The target is a putative MerR family transcription regulator, or possibly one domain of it. The site combines helical residues with neighboring loops, and the binder is a 116-residue nanobody.

Target sequence: MALPAQKQSAYLTPQELVQRWNGAVTTGTLANWRNQGKGPAYTKFGSRVRYKLESVEAYEAKNMIGANDNDER

Starting nanobody: QVQLVESGGGLVRTGGSLRLSCAASGSISRILFAKWYRQAPGLQREWIATIDPIGDVDYASSVEGRFTGSRENEETVYLYLNNLEPEDTAVYYCEVLIYKTYRTYWGQGTQVTVSS

Backbone model:
Amino acid sequence: MALPAQKQSAYLTPQELVQRWNGAVTTGTLANWRNQGKGPAYTKFGSRVRYKLESVEAYEAKNMIGANDNDER
Amino acid sequence: QVQLVESGGGLVRTGGSLRLSCAASGSISRILFAKWYRQAPGLQREWIATIDPIGDVDYASSVEGRFTGSRENEETVYLYLNNLEPEDTAVYYCEVLIYKTYRTYWGQGTQVTVSS
């Protein structure tokens, strides 16, 4: 079986990031953040923006110190 | 299991203030985003504010300058309601996106009533 068609080597579009965050922000908010130097790190391919999943996860963990259930409790 | 507790509503006079609280609890309960909404009887639910993971807040224009959202810590956010007016009367809801589940949870709502 081929890899799942939607798997893009752990990159997300702005729309996919909005979906990951269940609509907590909009693509417009993400664009504003990029202009302000805020939010997850991103890469551009031409005019298209992509977020590396690793960078999204780093943003999510920013200011997160030892989420209690990281442990094997 | 994540449990969400809202509090802080009540009856206040025009010009009064309240602090609404939204706290997530459970064995893993870190809020990535918190959003505040309100709904007056017979009206559509209105987005009020979004608090992001680092504590920055975006506001709806209808409440800008009067309401202040804040993050107390990873599990608790507040909404400070100042200079309240009768048209602010509504049930206020928080919706939170939780880190590990990436699922959205809603509170049951807390009533705010502003009298003249």

All structures and binding effects described here are computed, not measured. Residues are numbered sequentially along each chain, not by an antibody scheme, and belong to the nanobody unless labeled as the target's. Each variant is made from, and compared with, the best design so far, called the baseline.

The first variant, T104->N, alters a CDR3 threonine that hydrogen-bonds to target N22. The mutation is predicted to be neutral and is not kept. Asparagine still touches target N22 but lacks the hydrogen bond, suggesting that this bond contributes little.

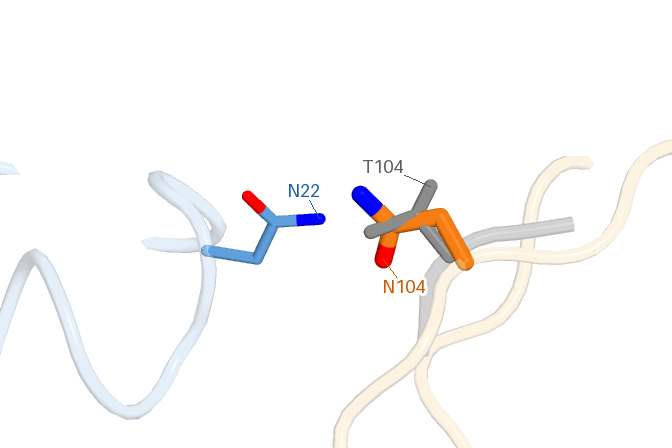
T104->N beside target N22, with the old side chain in gray, the new one in orange and target residues in blue. Here and below, any dashes link polar atoms that lie close in one sampled model; the discussion ignores those that don't recur across predictions.

R103->E reverses the charge of a CDR3 residue that has no stable contact with the target. Predicted affinity increases, and this variant becomes the baseline. Glutamate makes no lasting contact either. Neighboring Y102 now meets target W21, while K35 loses its contacts with target G23 and A24. The effect may be indirect, as the contacts do not clearly explain it.

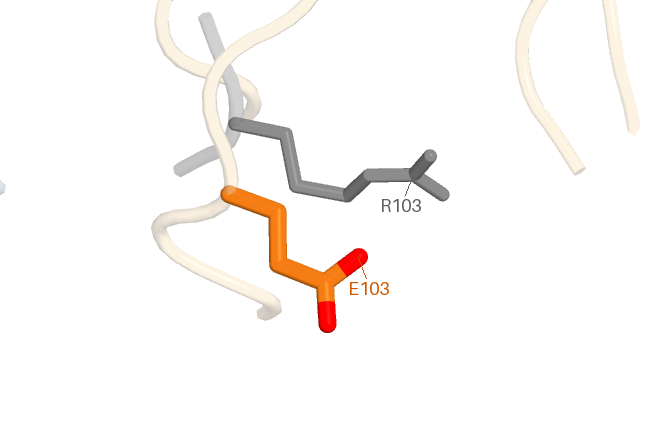
R103->E, with no target residue near enough to be drawn.

In CDR2, D56->E lengthens an aspartate that only grazes target K38 in the baseline. Computed binding is essentially unchanged, so aspartate stays. Glutamate does form a salt bridge with target K38, but such a pair may gain little over keeping both charges hydrated.

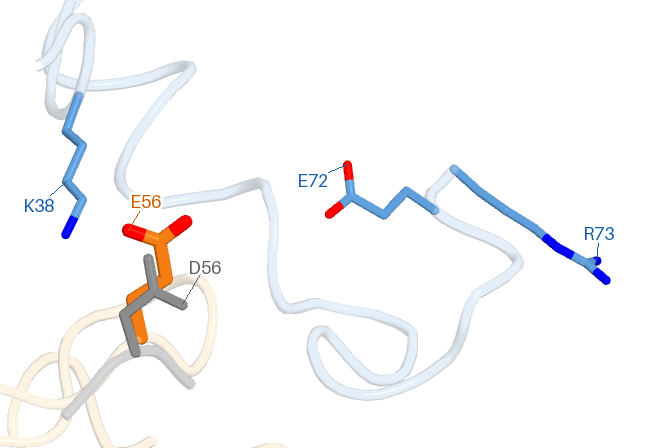
D56->E with target K38, E72 and R73.

Y102->W replaces a CDR3 tyrosine that lies against target R20, W21 and E60 and hydrogen-bonds to target R20 and E60. This is predicted to destabilize the complex. Tryptophan still touches target R20 and gains a backbone hydrogen bond to target N22, but gives up the other interactions. The larger ring, lacking a hydroxyl, probably cannot reproduce tyrosine's polar contacts.

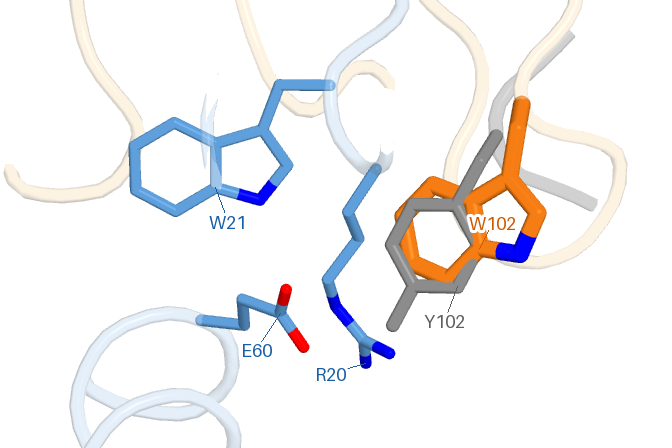
Y102->W with target R20, W21 and E60.

P53 in CDR2 rests on target Y59, and its backbone hydrogen-bonds to target N63. With P53->I, predicted affinity decreases. Isoleucine keeps the contact with target Y59 but not the hydrogen bond. Proline's compact ring may hold the loop in a shape that suits this surface.

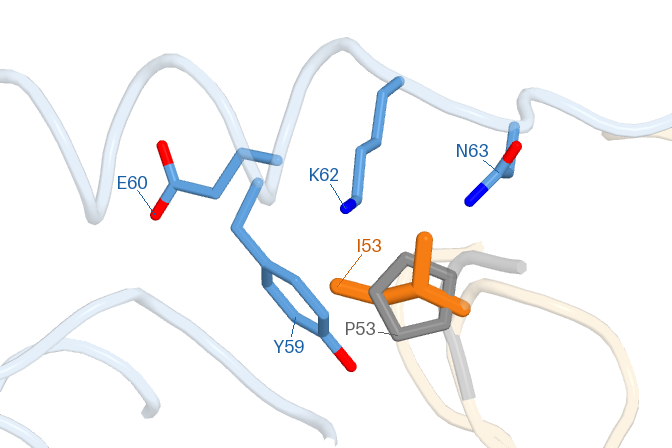
P53->I with target Y59, E60, K62 and N63.

L97->F places an aromatic ring where a CDR3 leucine meets target W21. The mutation is predicted to be strongly deleterious. No reliable binding arrangement emerges, possibly because the space beside the tryptophan cannot take a larger, stiffer side chain.

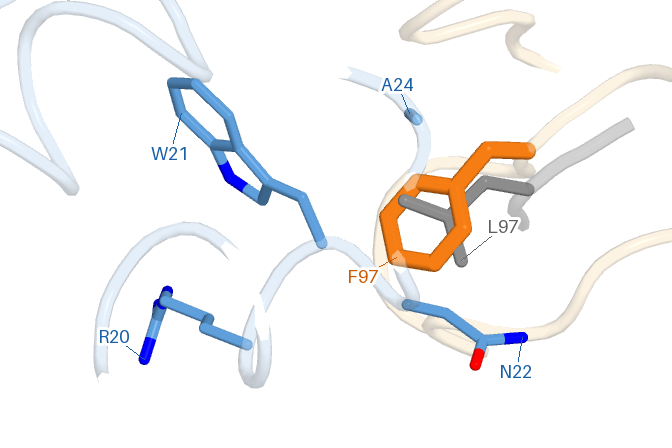
L97->F with target R20, W21, N22 and A24.

F33 in CDR1 sits in a hydrophobic patch formed by target W21, A24, V25 and W33. On mutation to proline, F33->P, computed binding goes down sharply. The variant cannot be placed on the target with confidence. Proline probably leaves the patch unfilled and may also distort the backbone.

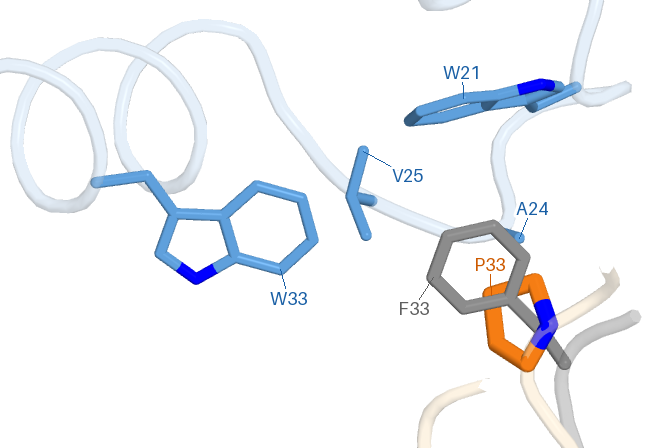
F33->P, overlaid on the baseline's pose, with target W21, A24, V25 and W33.

F33->W puts a larger aromatic at the same hydrophobic patch. It is predicted to destabilize the complex severely, and the binding mode is again uncertain. Aromatic character alone appears insufficient, and the indole may be too bulky.

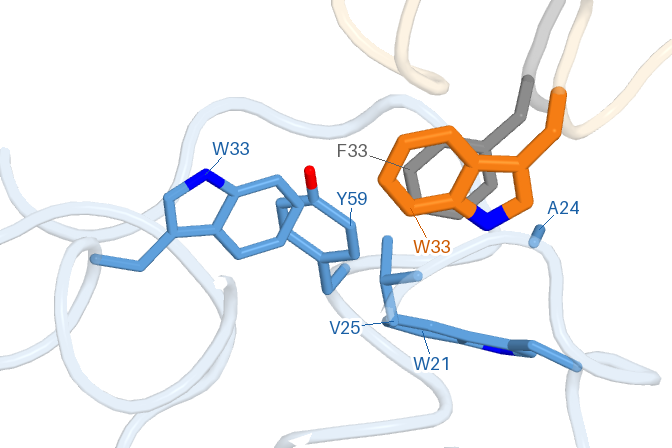
F33->W with target W21, A24, V25, W33 and Y59.

D56->K reverses the charge of the aspartate at the edge of target K38. Predicted affinity increases, and the mutation joins R103->E in the baseline. Lysine lies against target K38 despite their like charges. Nearby, D58 gains a hydrogen bond to target W33, D52 moves from target W33 to target Y59, and P53 loses its bond to target N63. Since glutamate's salt bridge brought no predicted gain, the benefit may come from this CDR2 rearrangement rather than from charge pairing at position 56.

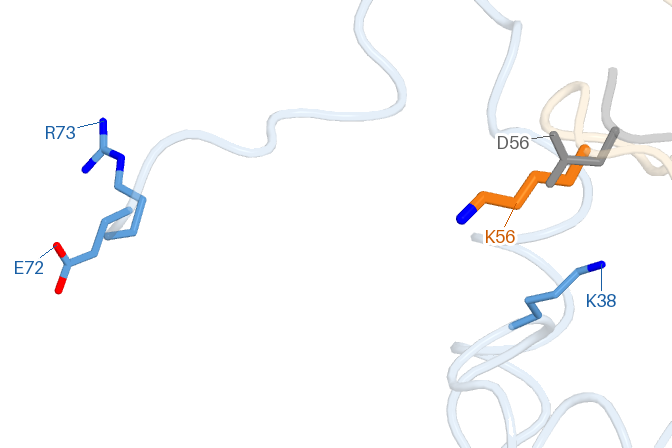
D56->K with target K38, E72 and R73.

Y102->T shortens the tyrosine that spans target R20, W21 and E60. Computed binding falls steeply, leaving no trustworthy model of the complex. Threonine has a hydroxyl but probably lacks the reach and flat surface needed here. Together with the tryptophan variant, this suggests that ring and hydroxyl both matter.

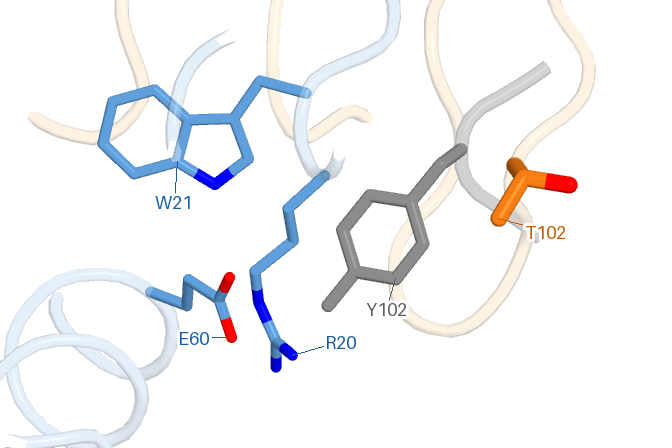
Y102->T with target R20, W21 and E60.

D58->E extends a CDR2 aspartate that hydrogen-bonds to target W33 and forms a salt bridge with target K38. The change is predicted to be deleterious. Glutamate retains the hydrogen bond but loses the salt bridge, and D52 no longer rests on target Y59. The extra methylene likely keeps the carboxylate from serving both partners.

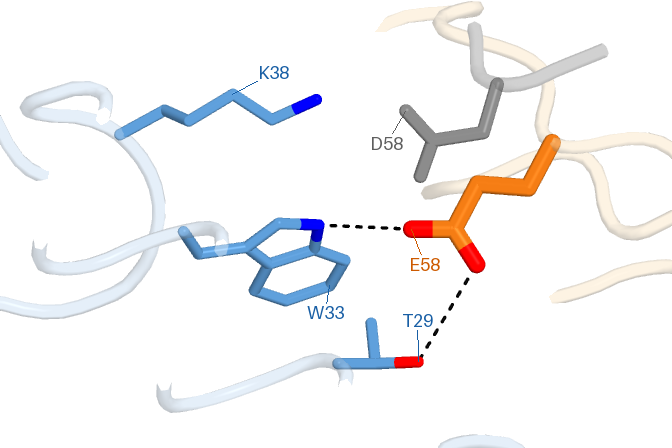
D58->E with target T29, W33 and K38.

F33->L substitutes an aliphatic side chain for the ring touching target W21, A24, V25 and W33. Predicted affinity decreases. Leucine reaches only target W21, and new contacts from L32, D52 and L97 evidently do not compensate. With proline, leucine and tryptophan all disfavored, the patch seems matched to phenylalanine's size and shape.

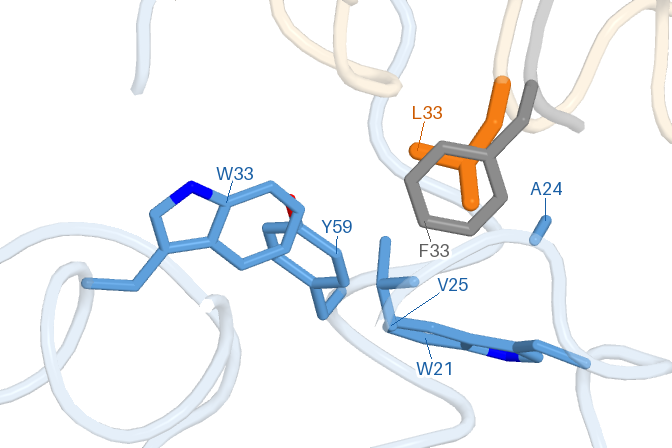
F33->L with target W21, A24, V25, W33 and Y59.

P53->F enlarges the proline, which in the current baseline touches target Y59 and E60. A large loss of affinity is predicted, and no dependable pose is found. The phenyl ring may crowd the target helix while leaving the loop less constrained.

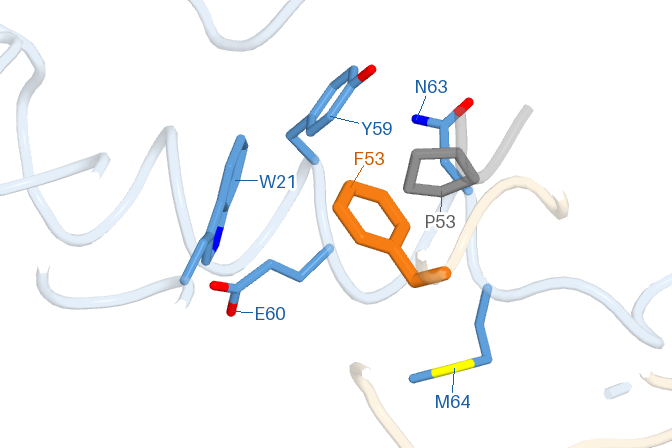
P53->F with target W21, Y59, E60, N63 and M64.

P53->G instead removes the side chain facing target Y59 and E60. This is predicted to be strongly deleterious, with no well-defined complex. Crowding cannot explain a loss with glycine, so the substitutions at this position together point to proline's rigidity and close fit.

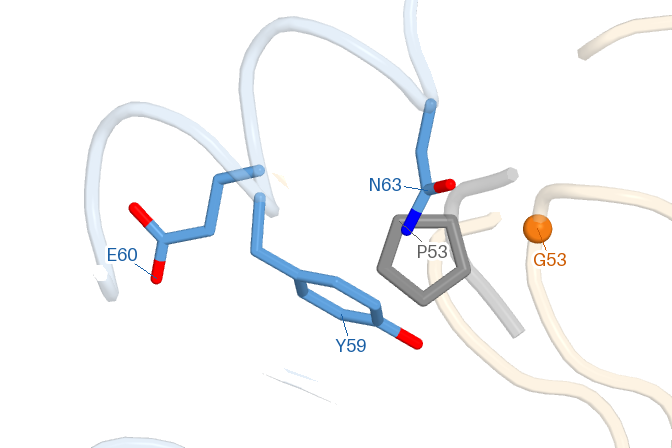
P53->G with target Y59, E60 and N63.

D52->E lengthens a CDR2 aspartate that touches and hydrogen-bonds to target Y59. Computed binding goes down. Glutamate contacts target W33 instead, and the nanobody shifts, breaking the hydrogen bonds from D58 to target W33 and from R30 to the backbone of target E60. Contacts form with target N63 and M64, but the shorter acid appears to seat CDR2 better.

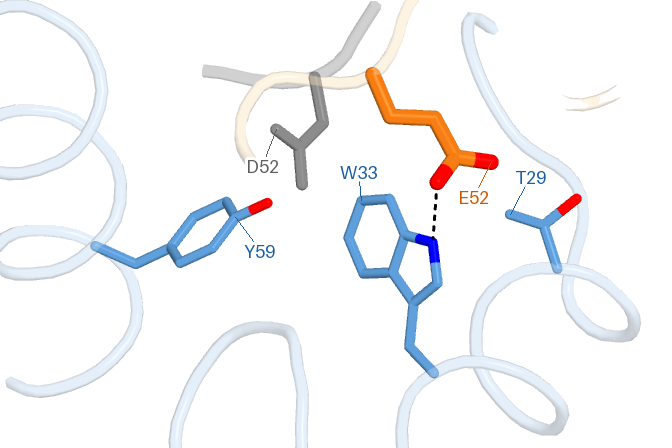
D52->E with target T29, W33 and Y59.

I54->E introduces a charge where a CDR2 isoleucine leans on target K62. Predicted affinity increases greatly, and this variant becomes the baseline. Glutamate keeps that contact, forms a salt bridge with the lysine and also touches target Y59. The backbones of E54 and P53 hydrogen-bond to target N63, D52 regains target W33 and framework E74 meets target M64, although R30 loses its bond to target E60. Glutamate probably suits this spot because its methylenes preserve nonpolar contact while its carboxylate complements the lysine.

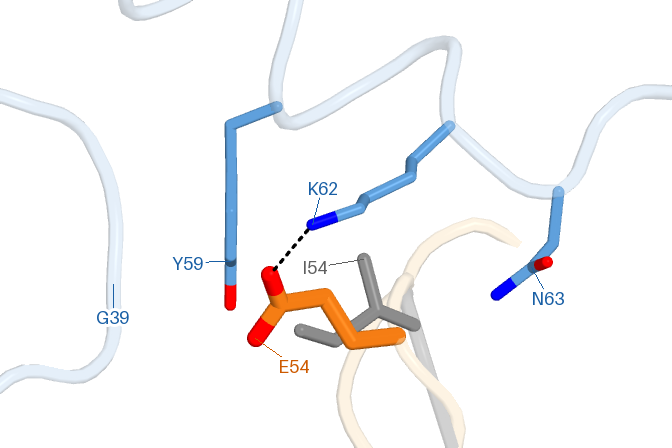
I54->E with target G39, Y59, K62 and N63.

The best design overall is R103->E/D56->K/I54->E. It has a confidently modelled interface and is predicted to bind far better than the starting nanobody.

Final sequence: QVQLVESGGGLVRTGGSLRLSCAASGSISRILFAKWYRQAPGLQREWIATIDPEGKVDYASSVEGRFTGSRENEETVYLYLNNLEPEDTAVYYCEVLIYKTYETYWGQGTQVTVSS

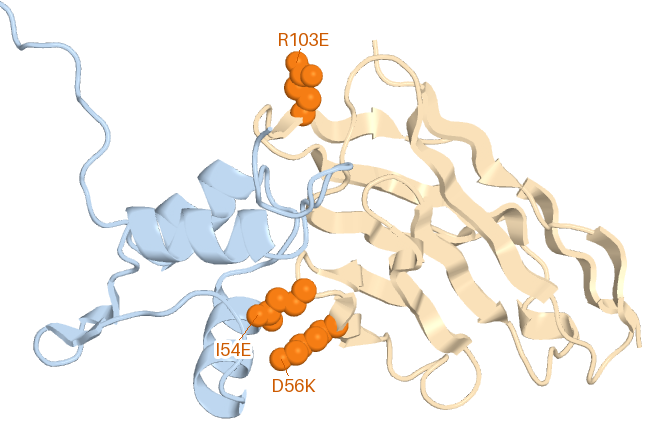
The whole final complex, with the target in pale blue, the nanobody in pale orange and the mutated side chains as orange spheres.

For this target, the predictions favor a closely fitted hydrophobic center: phenylalanine at binder position 33 against target W21, A24, V25 and W33, and leucine at 97 beside target W21. Tyrosine at 102 links target R20, W21 and E60. In CDR2, they favor proline at 53 against target Y59, short acids at 52 and 58 for target Y59, W33 and K38, and glutamate at 54 to pair with target K62. Lysine at 56 and glutamate at 103 also improve predicted binding, for less clear reasons, while 104 tolerates asparagine. The changes to avoid are resizing the side chains at 33 or 102, enlarging 97, replacing P53 and lengthening D52 or D58.